The target is the small subunit of exodeoxyribonuclease 7 from Pseudomonadota: MSEQSEAIAQMSFEAALKRLEEIVRKLESGEAPLDESIELYEEGERLKQQCEARLKAAQARIEKIQIGRDGQPAGTVPFDGE

The starting binder is an antibody Fv: VH: QVQLQESGPGLVKPSETLSLTCTVSGFSITFYALHWVRQAPGKGLEWLGVIYLGIGTVYNTPFTSRLTISVDTSKNQFSLKLSSVTAADTAVYYCARRRLFVLAHWGQGTLVTVSS VL: EIVLTQSPDFQSVTPKEKVTITCRASQSVGTNLHWYQQKPDQSPKLLIKHASTLESGIPSRFSGSGSGTDFTLTINSLEAEDAATYYCQQNDGVPYTFGQGTKLEIK

Folding the sequences together gives this model.
Amino acid sequence: MSEQSEAIAQMSFEAALKRLEEIVRKLESGEAPLDESIELYEEGERLKQQCEARLKAAQARIEKIQIGRDGQPAGTVPFDGE
Amino acid sequence: QVQLQESGPGLVKPSETLSLTCTVSGFSITFYALHWVRQAPGKGLEWLGVIYLGIGTVYNTPFTSRLTISVDTSKNQFSLKLSSVTAADTAVYYCARRRLFVLAHWGQGTLVTVSS
Amino acid sequence: EIVLTQSPDFQSVTPKEKVTITCRASQSVGTNLHWYQQKPDQSPKLLIKHASTLESGIPSRFSGSGSGTDFTLTINSLEAEDAATYYCQQNDGVPYTFGQGTKLEIK
């Protein structure tokens, strides 16, 4: 869902990981009805993608800091919604 | 059985804040998104926004400066506050929940009239 | 924002006849188009989800078709209880949007 993607895109890595862990525990309990489990699985996939995007952005920021020390630009990798 | 029930004052004065509560039962609010939708008298349906507990909120663009959606997990309730209301905000307000990616569970609705 | 335009706005129909309501989206929504029935003083009731899937408990005289931008709700043999306003709704984009509604009256 596009609205869910918008909300998730604003999450920090730590918030997204915490929510992902909650979802995984709920799914592993076996107590969720099928309809809920389908939606939770999709939410979990989007949270996983967000975690990956935040890690990638952090890695790119480390590379920019190394370049900036040699020649300049003062910038951070933005955490933006996609 | 899934149930949603809107409540709040039926009359609000212009420029004040409209405040509504949706009380839910039959599901855990932790794992579901809760939506607000309104309908002006004789008009169509307008989506206001959604809250995902533990994730965040998304508001319909015209309402981003005036609308707050929040949750109280201890009471199994979520709330809507709409500030600086005018007569254009007179509507029936519904809370709703998804099932299989579609808004399938709706409250009864509560009419809010904005008038002096 | 994705605008949904329904046709007709209003229709007065005879029981047992076939009714067709259309919904046109301003851009493709894939199959993320849903149909609701709303009777006076009631909340919307989901009829058709994902363009063509009948919601559980809804009579089989209701059907939906279409994808992309053009969608149709069909009532094959109208019953008196079907007098209501019908809305299409999309959740492919943000915000969710609804069509302006089609009011059906029974003659």
């Amino acid at each position: 869902m596009s609205e869910q993607s918008e909300a998730i895109a604003q999450m920090s890595f730590e918030a997204a990981l915490k929510r992902l862990e909650e979802i995984v525990r709920k799914l592993e309990s076996g107590e969720a009805p099928l309809d809920e489990s389908i939606e939770l699985y999709e939410e979990g996939e989007r949270l996983k993608q967000q975690c990956e995007a935040r890690l990638k952005a952090a890695q790119a920021r480390i590379e920019k800091i190394q370049i900036g020390r040699d020649g300049q630009p003062a910038g951070t990798v933005p955490f933006d919604g996609e | 059985q899934v149930q949603l029930q809107e409540s709040g004052p039926g009359l609000v004065k212009p420029s004040e804040t409209l405040s509504l509560t949706c009380t839910v039962s039959g599901f855990s609010i932790t794992f579901y998104a809760l939506h607000w939708v309104r309908q002006a008298p004789g008009k169509g349906l307008e989506w206001l926004g959604v809250i995902y507990l533990g994730i965040g909120t998304v508001y319909n663009t015209p309402f981003t400066s005036r609308l707050t959606i929040s949750v109280d997990t201890s009471k199994n309730q979520f709330s809507l506050k709409l500030s600086s209301v005018t007569a254009a905000d007179t509507a029936v307000y519904y809370c709703a929940r998804r099932r299989l990616f579609v808004l399938a569970h709706w409250g009864q609705g509560t009419l809010v009239t904005v008038s002096s | 924002e994705i605008v949904l335009t329904q046709s007709p706005d209003f229709q007065s129909v005879t029981p047992k006849e076939k009714v067709t309501i259309t919904c046109r989206a301003s851009q493709s929504v894939g199959t993320n188009l849903h149909w609701y029935q709303q009777k006076p003083d009631q909340s919307p009731k989901l009829l058709i989800k994902h363009a063509s899937t009948l919601e559980s408990g809804i009579p089989s005289r209701f059907s939906g078709s279409g994808s992309g931008t053009d969608f149709t709700l069909t009532i094959n043999s109208l019953e008196a209880e079907d007098a209501a306003t019908y809305y299409c709704q999309q959740n492919d984009g943000v915000p969710y949007t609804f069509g302006q509604g089609t009011k059906l009256e029974i003659k």

The site is largely helical and strongly acidic. The heavy chain's third CDR loop faces target Asp35, Ile38 and Glu39, its first loop reaches Lys26, Glu36 and Leu40, and its second covers Ala7, Ile8 and Met11 beside Arg19. The light chain's third loop meets the target's N-terminus around Glu3. Binder residues are labelled heavy or light, unlabelled residues belong to the target, and numbering is sequential along each chain. All structures and binding effects here are computed predictions, so experiments might show otherwise.

Round 1 puts histidine in place of heavy Phe31 and tyrosine in place of heavy Leu53. Predicted binding trails far behind that of the starting design. The phenylalanine lies against Glu22, Ile23, Lys26 and Leu40, while the leucine only grazes Arg19. The variant has no reliable pose, and neither mutation can be blamed alone.

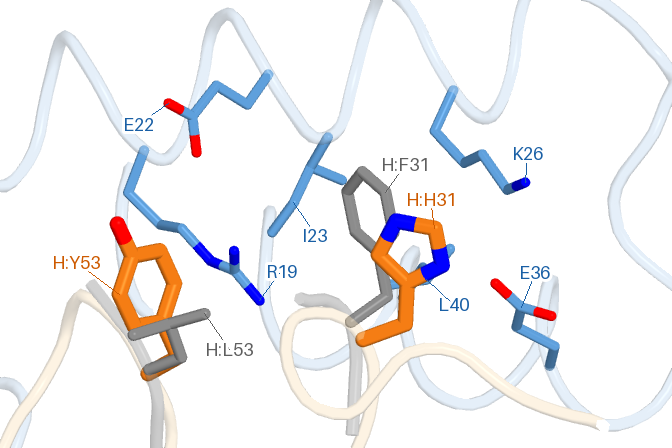
Histidine at heavy 31 and tyrosine at heavy 53 are overlaid on the earlier pose near Arg19, Lys26 and Leu40, with old side chains gray, new ones orange and target residues blue. Here and below, any dashes link polar atoms that lie close in one sampled model; the discussion ignores those that don't recur across predictions.

Round 2 tries phenylalanine in place of heavy Leu100, and the variant is expected to bind far less strongly. The leucine rests on Asp35 and Ile38, with its backbone hydrogen-bonded to Glu39. The variant cannot be placed with confidence, perhaps because the ring does not fit the loop as it stands.

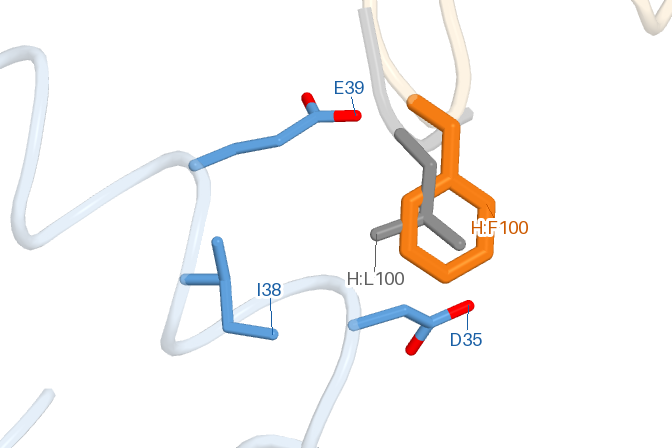
Phenylalanine replaces heavy Leu100 near Asp35, Ile38 and Glu39.

Round 3 combines tyrosine in place of heavy Arg99 with isoleucine in place of light Val94. The modelled interaction is greatly weakened. The arginine forms a salt bridge with Asp35, and the valine touches Ser2, Glu3 and Glu6. Lost charge or added bulk could be responsible, but no dependable pose emerges.

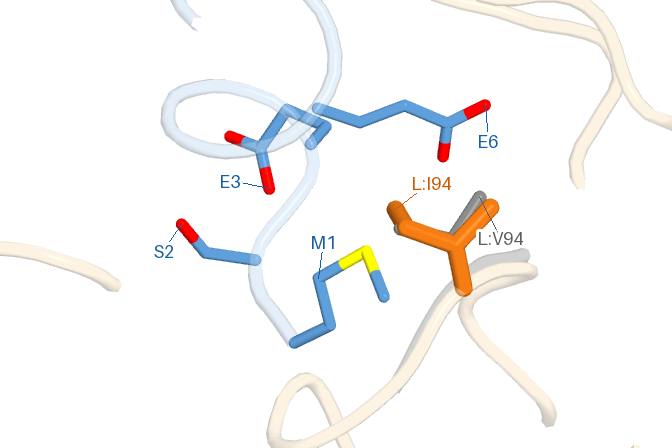
Isoleucine replaces light Val94 near Ser2, Glu3 and Glu6.

Round 4, valine in place of heavy Ile55, is classed as affinity-enhancing in the prediction and becomes the working design. Valine keeps the second loop's contacts with Ala7, Ile8, Met11 and Arg19 but no longer reaches Glu43, and heavy Phe31 loses touch with Glu22. The shorter side chain may cover the nonpolar patch without pressing on a carboxylate.

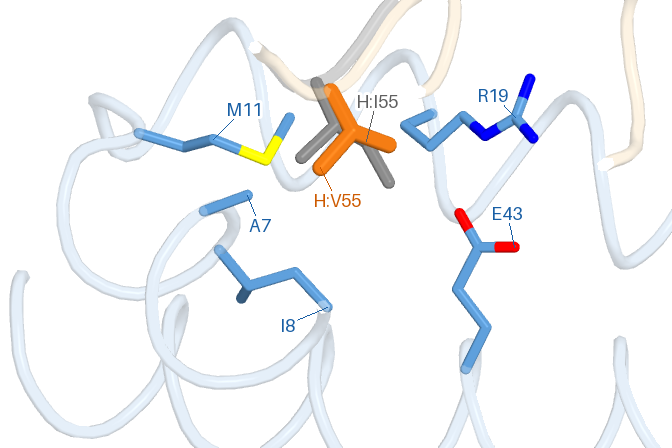
Valine replaces heavy Ile55 among Ala7, Ile8, Met11, Arg19 and Glu43.

Round 5 puts glutamate in place of heavy Arg99. Put simply, the binder is predicted to stick far less tightly. The salt-bridge partner of Asp35 becomes a like charge, and no trustworthy pose results. Repulsion from this acidic helix is a likely cause.

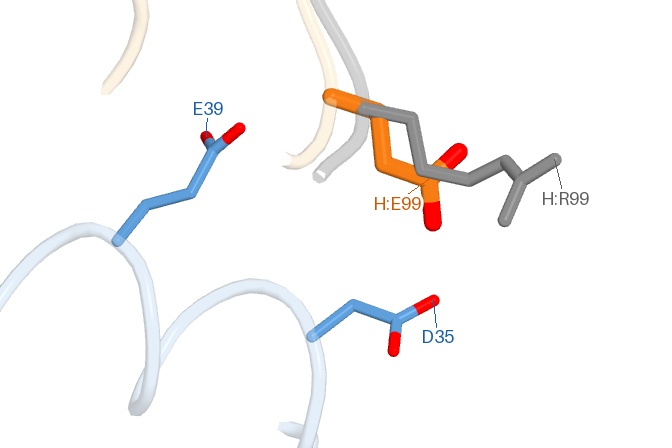
Glutamate at heavy 99 is overlaid on the earlier pose near Asp35 and Glu39.

In round 6, with leucine in place of heavy Gly54, predicted affinity falls. Glycine only skims Met11 and Arg19, and leucine adds just a glancing contact with Glu22. The loop may be giving up glycine's backbone freedom for very little packing.

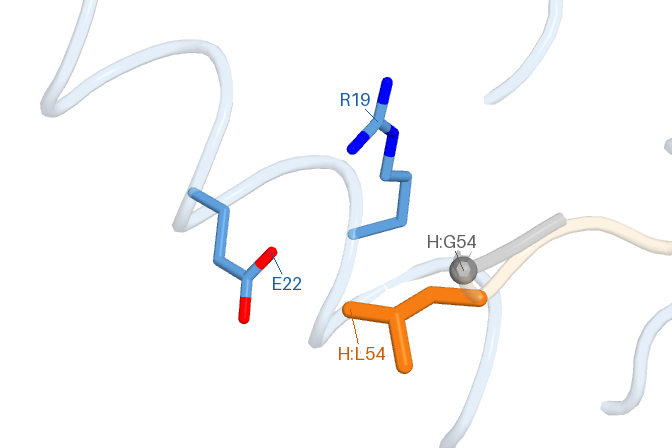
Leucine replaces heavy Gly54 near Arg19 and Glu22.

Round 7 tries asparagine in place of heavy Tyr52. Computed binding resembles that of the working design, which stays unchanged. In that design the tyrosine touches and hydrogen-bonds to Glu43. Asparagine keeps the bond, adds one to Arg19 and touches Gln4. These gains may be offset as heavy Phe101 leaves Met1 and light Val94 leaves Ser2.

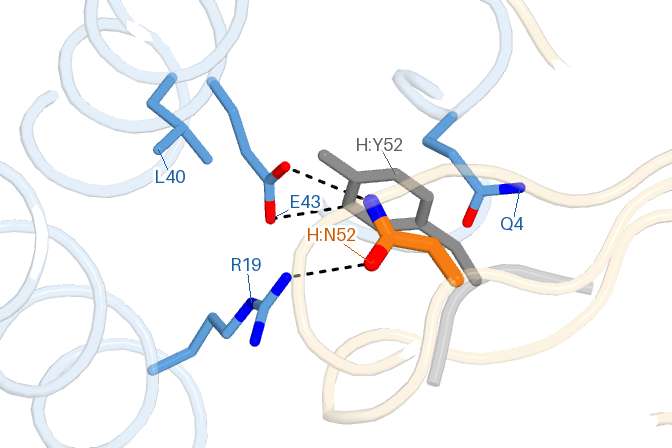
Asparagine replaces heavy Tyr52 near Gln4, Arg19 and Glu43.

Round 8 puts isoleucine in place of heavy Leu100, and this variant is expected to bind less strongly. Both residues contact Asp35 and Ile38 and make the backbone bond to Glu39, and heavy Phe31 even regains Glu22. The contacts do not explain the decline.

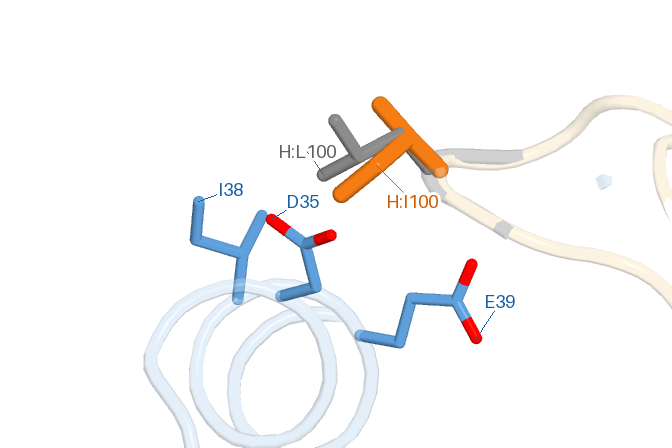
Isoleucine replaces heavy Leu100 beside Asp35, Ile38 and Glu39.

Round 9 brings histidine in place of heavy Tyr32, serine in place of heavy Arg99 and phenylalanine in place of heavy Leu100. The predicted interaction is strengthened, and all three mutations enter the working design. Histidine keeps tyrosine's packing and hydrogen bond with Glu36. Serine hydrogen-bonds to Asp35, whose salt bridge passes to heavy Arg97, while heavy Arg98 gains a bond to Gln4. Phenylalanine retains leucine's contacts and extends to Leu34.

The same ring fares badly in round 2, so its effect appears to depend on its surroundings. A smaller neighbour may make room for it, though no single mutation can take the credit.

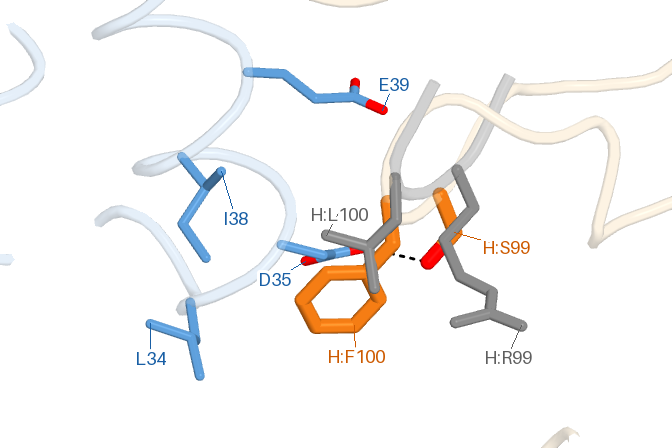
Serine and phenylalanine replace heavy Arg99 and heavy Leu100 near Leu34, Asp35, Ile38 and Glu39.

Round 10 pairs glutamate in place of heavy Thr30 with arginine in place of light Tyr96. The pair is predicted to be affinity-enhancing and is carried forward. Heavy position 30 keeps its backbone bond to Arg19. The arginine forms a salt bridge with Glu3, where tyrosine offered packing and a neutral hydrogen bond. Meanwhile heavy Arg98 releases Glu3, heavy Tyr52 leaves Glu43 and heavy Val58 gains Ala7.

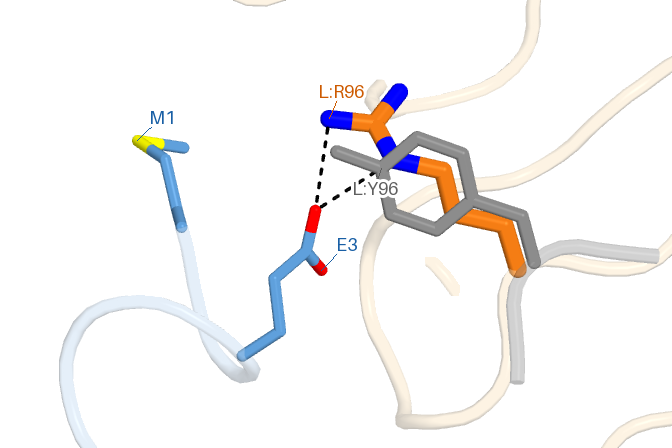
Arginine replaces light Tyr96 near Met1 and Glu3.

Round 11 restores tyrosine in place of light Arg96. In plain terms, the modelled binder sticks less tightly. Tyrosine again touches and hydrogen-bonds to Glu3, heavy Arg98 resumes its bridge there, and heavy Val58 loses Ala7. This reversal isolates the light-chain arginine as useful, probably because its charge suits Glu3, and it stays.

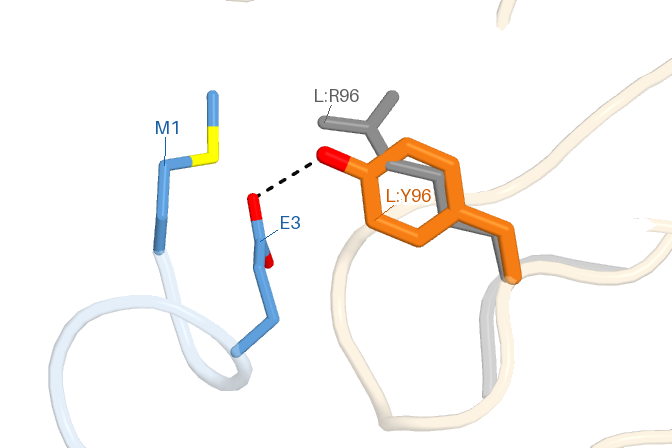
Tyrosine replaces light Arg96 near Met1 and Glu3.

In round 12, with glutamine in place of heavy Phe31 and tyrosine in place of heavy Gly56, computed affinity falls sharply. The phenylalanine lies on Glu22, Lys26 and Leu40, whereas the glycine scarcely meets Ala7. No reliable pose is found, and lost aromatic packing cannot be separated from possible crowding in the second loop.

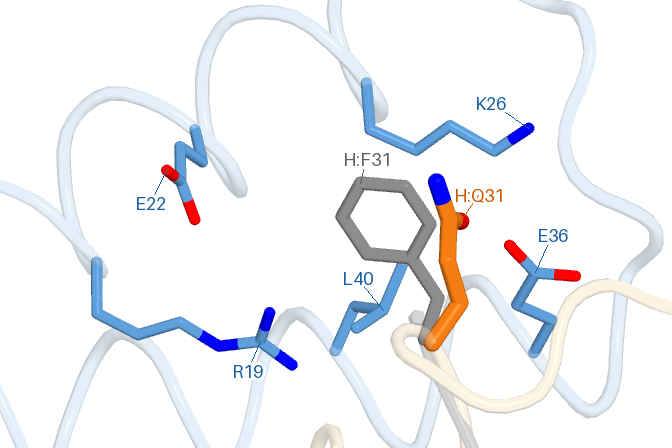
Glutamine at heavy 31 is overlaid on the earlier pose near Glu22, Lys26 and Leu40.

Round 13 puts asparagine in place of heavy Val58. Predicted binding lags far behind that of the working design. Valine sits against Glu3 and Ala7, and the variant's placement is uncertain. A polar amide is plausibly a poor partner for alanine's methyl group.

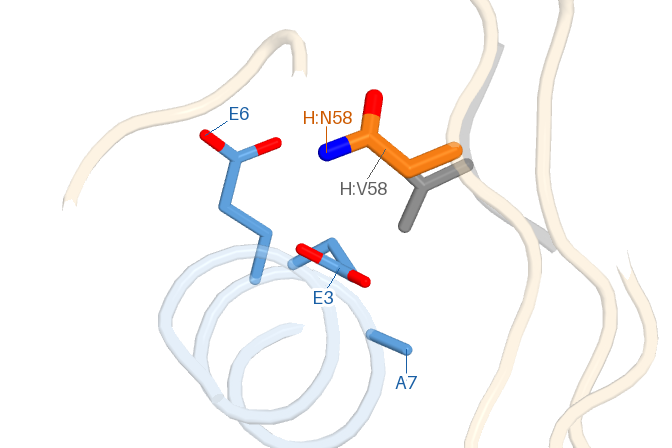
Asparagine at heavy 58 is overlaid on the earlier pose near Glu3, Glu6 and Ala7.

Round 14 tries asparagine in place of heavy Phe31, and the variant is expected to bind much less strongly. Packing on Glu22, Lys26 and Leu40 disappears, with no stable contact to replace it. The pose shifts, separating heavy Glu30 from Arg19, heavy Phe101 from Ile38 and light Asp92 from Ser2. The ring seems to anchor the whole arrangement, consistent with rounds 1 and 12.

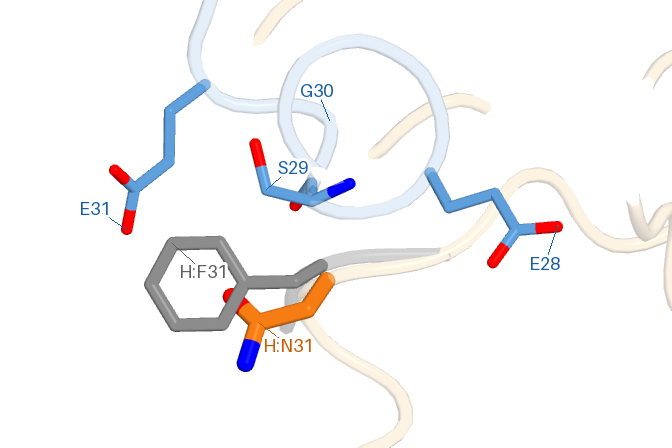
Asparagine replaces heavy Phe31, with the old binder overlaid on the new pose near target Glu28, Ser29, Gly30 and Glu31.

Round 15 puts threonine in place of heavy Glu30 and isoleucine in place of both heavy Tyr52 and heavy Val55. The modelled interaction is roughly preserved, and the working design stands. The backbone bond to Arg19 survives, heavy Ile52 keeps Gln4 but loses Glu3, and heavy Ile55 adds Glu43. Heavy Arg98 regains its bridge to Glu3. Given round 4, opposing effects may be cancelling.

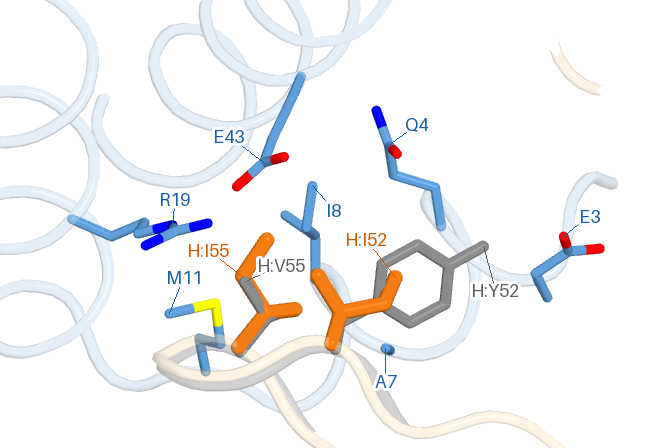
Isoleucines replace heavy Tyr52 and heavy Val55 near Gln4, Ala7, Met11 and Glu43.

Round 16, serine in place of light Gly93, is predicted to be affinity-neutral and is not kept. A faint contact with Ser2 gives way to one with Met1. Light Asp92 loses its bond to Ser2, while light Val94 bonds to the backbone of Met1 and heavy Tyr52 to that of Gln4, apparently an even exchange.

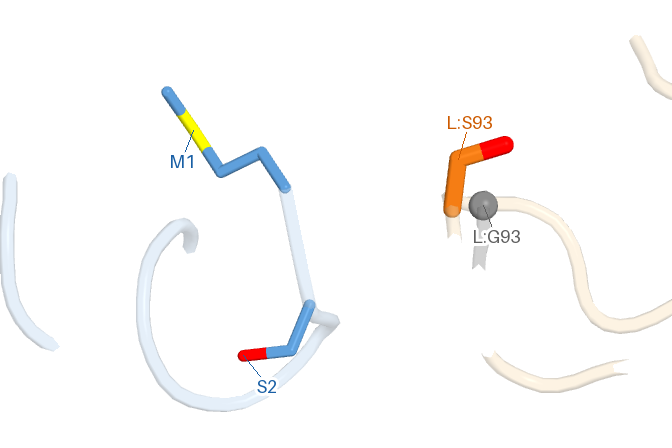
Serine replaces light Gly93 near Met1 and Ser2.

Round 17 combines leucine in place of heavy Val55, leucine in place of heavy Phe100 and tyrosine in place of light Arg96. In short, the binder is predicted to hold far less tightly. Heavy Leu55 trades Ala7 and Arg19 for Gln4, heavy Leu100 misses Leu34, and light Tyr96 cannot form the salt bridge to Glu3. Among other shifts, heavy Arg97 loses Asp35 and heavy Glu30 loses Arg19. New bonds from heavy Tyr52 to Arg19 and Glu43 evidently do not compensate, and each mutation's share is unresolved.

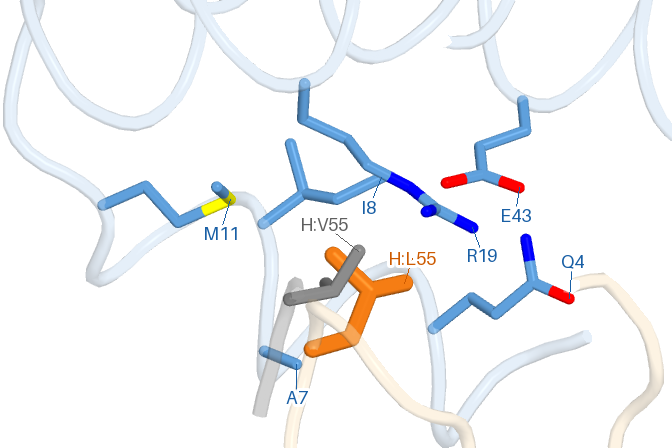
Leucine replaces heavy Val55 near Gln4, Ala7, Ile8, Met11 and Arg19.

In round 18, with proline in place of heavy Leu53, predicted affinity rises, and the mutation is kept. Both residues make a backbone hydrogen bond to Arg19, so the contacts leave the gain unexplained. Proline may hold the second loop in a suitable shape.

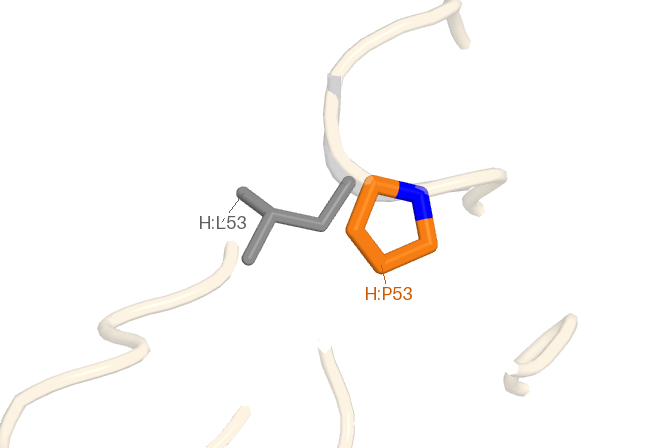
Proline replaces heavy Leu53.

The best design overall carries the mutations of rounds 4, 9, 10 and 18, has a confidently modelled interface, and is predicted to bind far better than the start: VH: QVQLQESGPGLVKPSETLSLTCTVSGFSIEFHALHWVRQAPGKGLEWLGVIYPGVGTVYNTPFTSRLTISVDTSKNQFSLKLSSVTAADTAVYYCARRSFFVLAHWGQGTLVTVSS VL: EIVLTQSPDFQSVTPKEKVTITCRASQSVGTNLHWYQQKPDQSPKLLIKHASTLESGIPSRFSGSGSGTDFTLTINSLEAEDAATYYCQQNDGVPRTFGQGTKLEIK

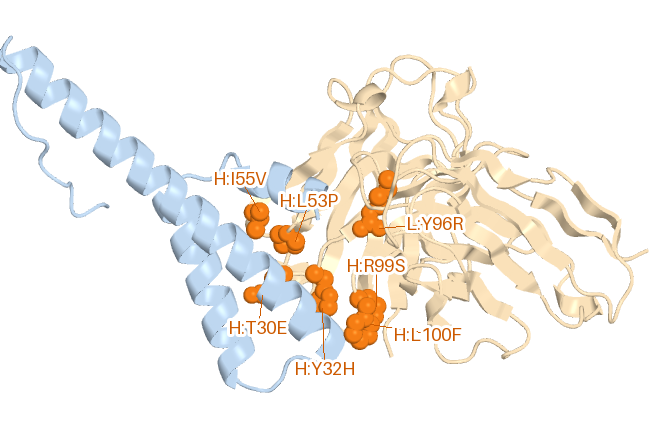
The whole final complex shows the target in pale blue, the binder in pale orange and the side chains that differ from the start as orange spheres.

The predictions favor a binder that covers this target's nonpolar patches and meets its acids with positive charges or hydrogen-bond donors. Packing comes from an aromatic ring at heavy 31 against Lys26 and Leu40, and from compact nonpolar residues at heavy 55 and 58 around Ala7. Heavy Phe100 and the untested heavy Phe101 cover Ile38 and bond to Glu39 through their backbones, but heavy Phe100 is favored only in designs that also have heavy His32 and heavy Ser99. Arginine at light 96 pairs with Glu3, while arginines at heavy 97 and 98, also untested, pair with Asp35 and Glu39. Proline is preferred to leucine at heavy 53, and heavy 52 and light 93 appear tolerant of change.

The predictions disfavor polar replacements at heavy 31 or 58, an acid at heavy 99, leucine's bulk at heavy 54 and isoleucine at heavy 100. They also favor judging neighbouring mutations together, since a side chain that does poorly alone can belong to a better combination.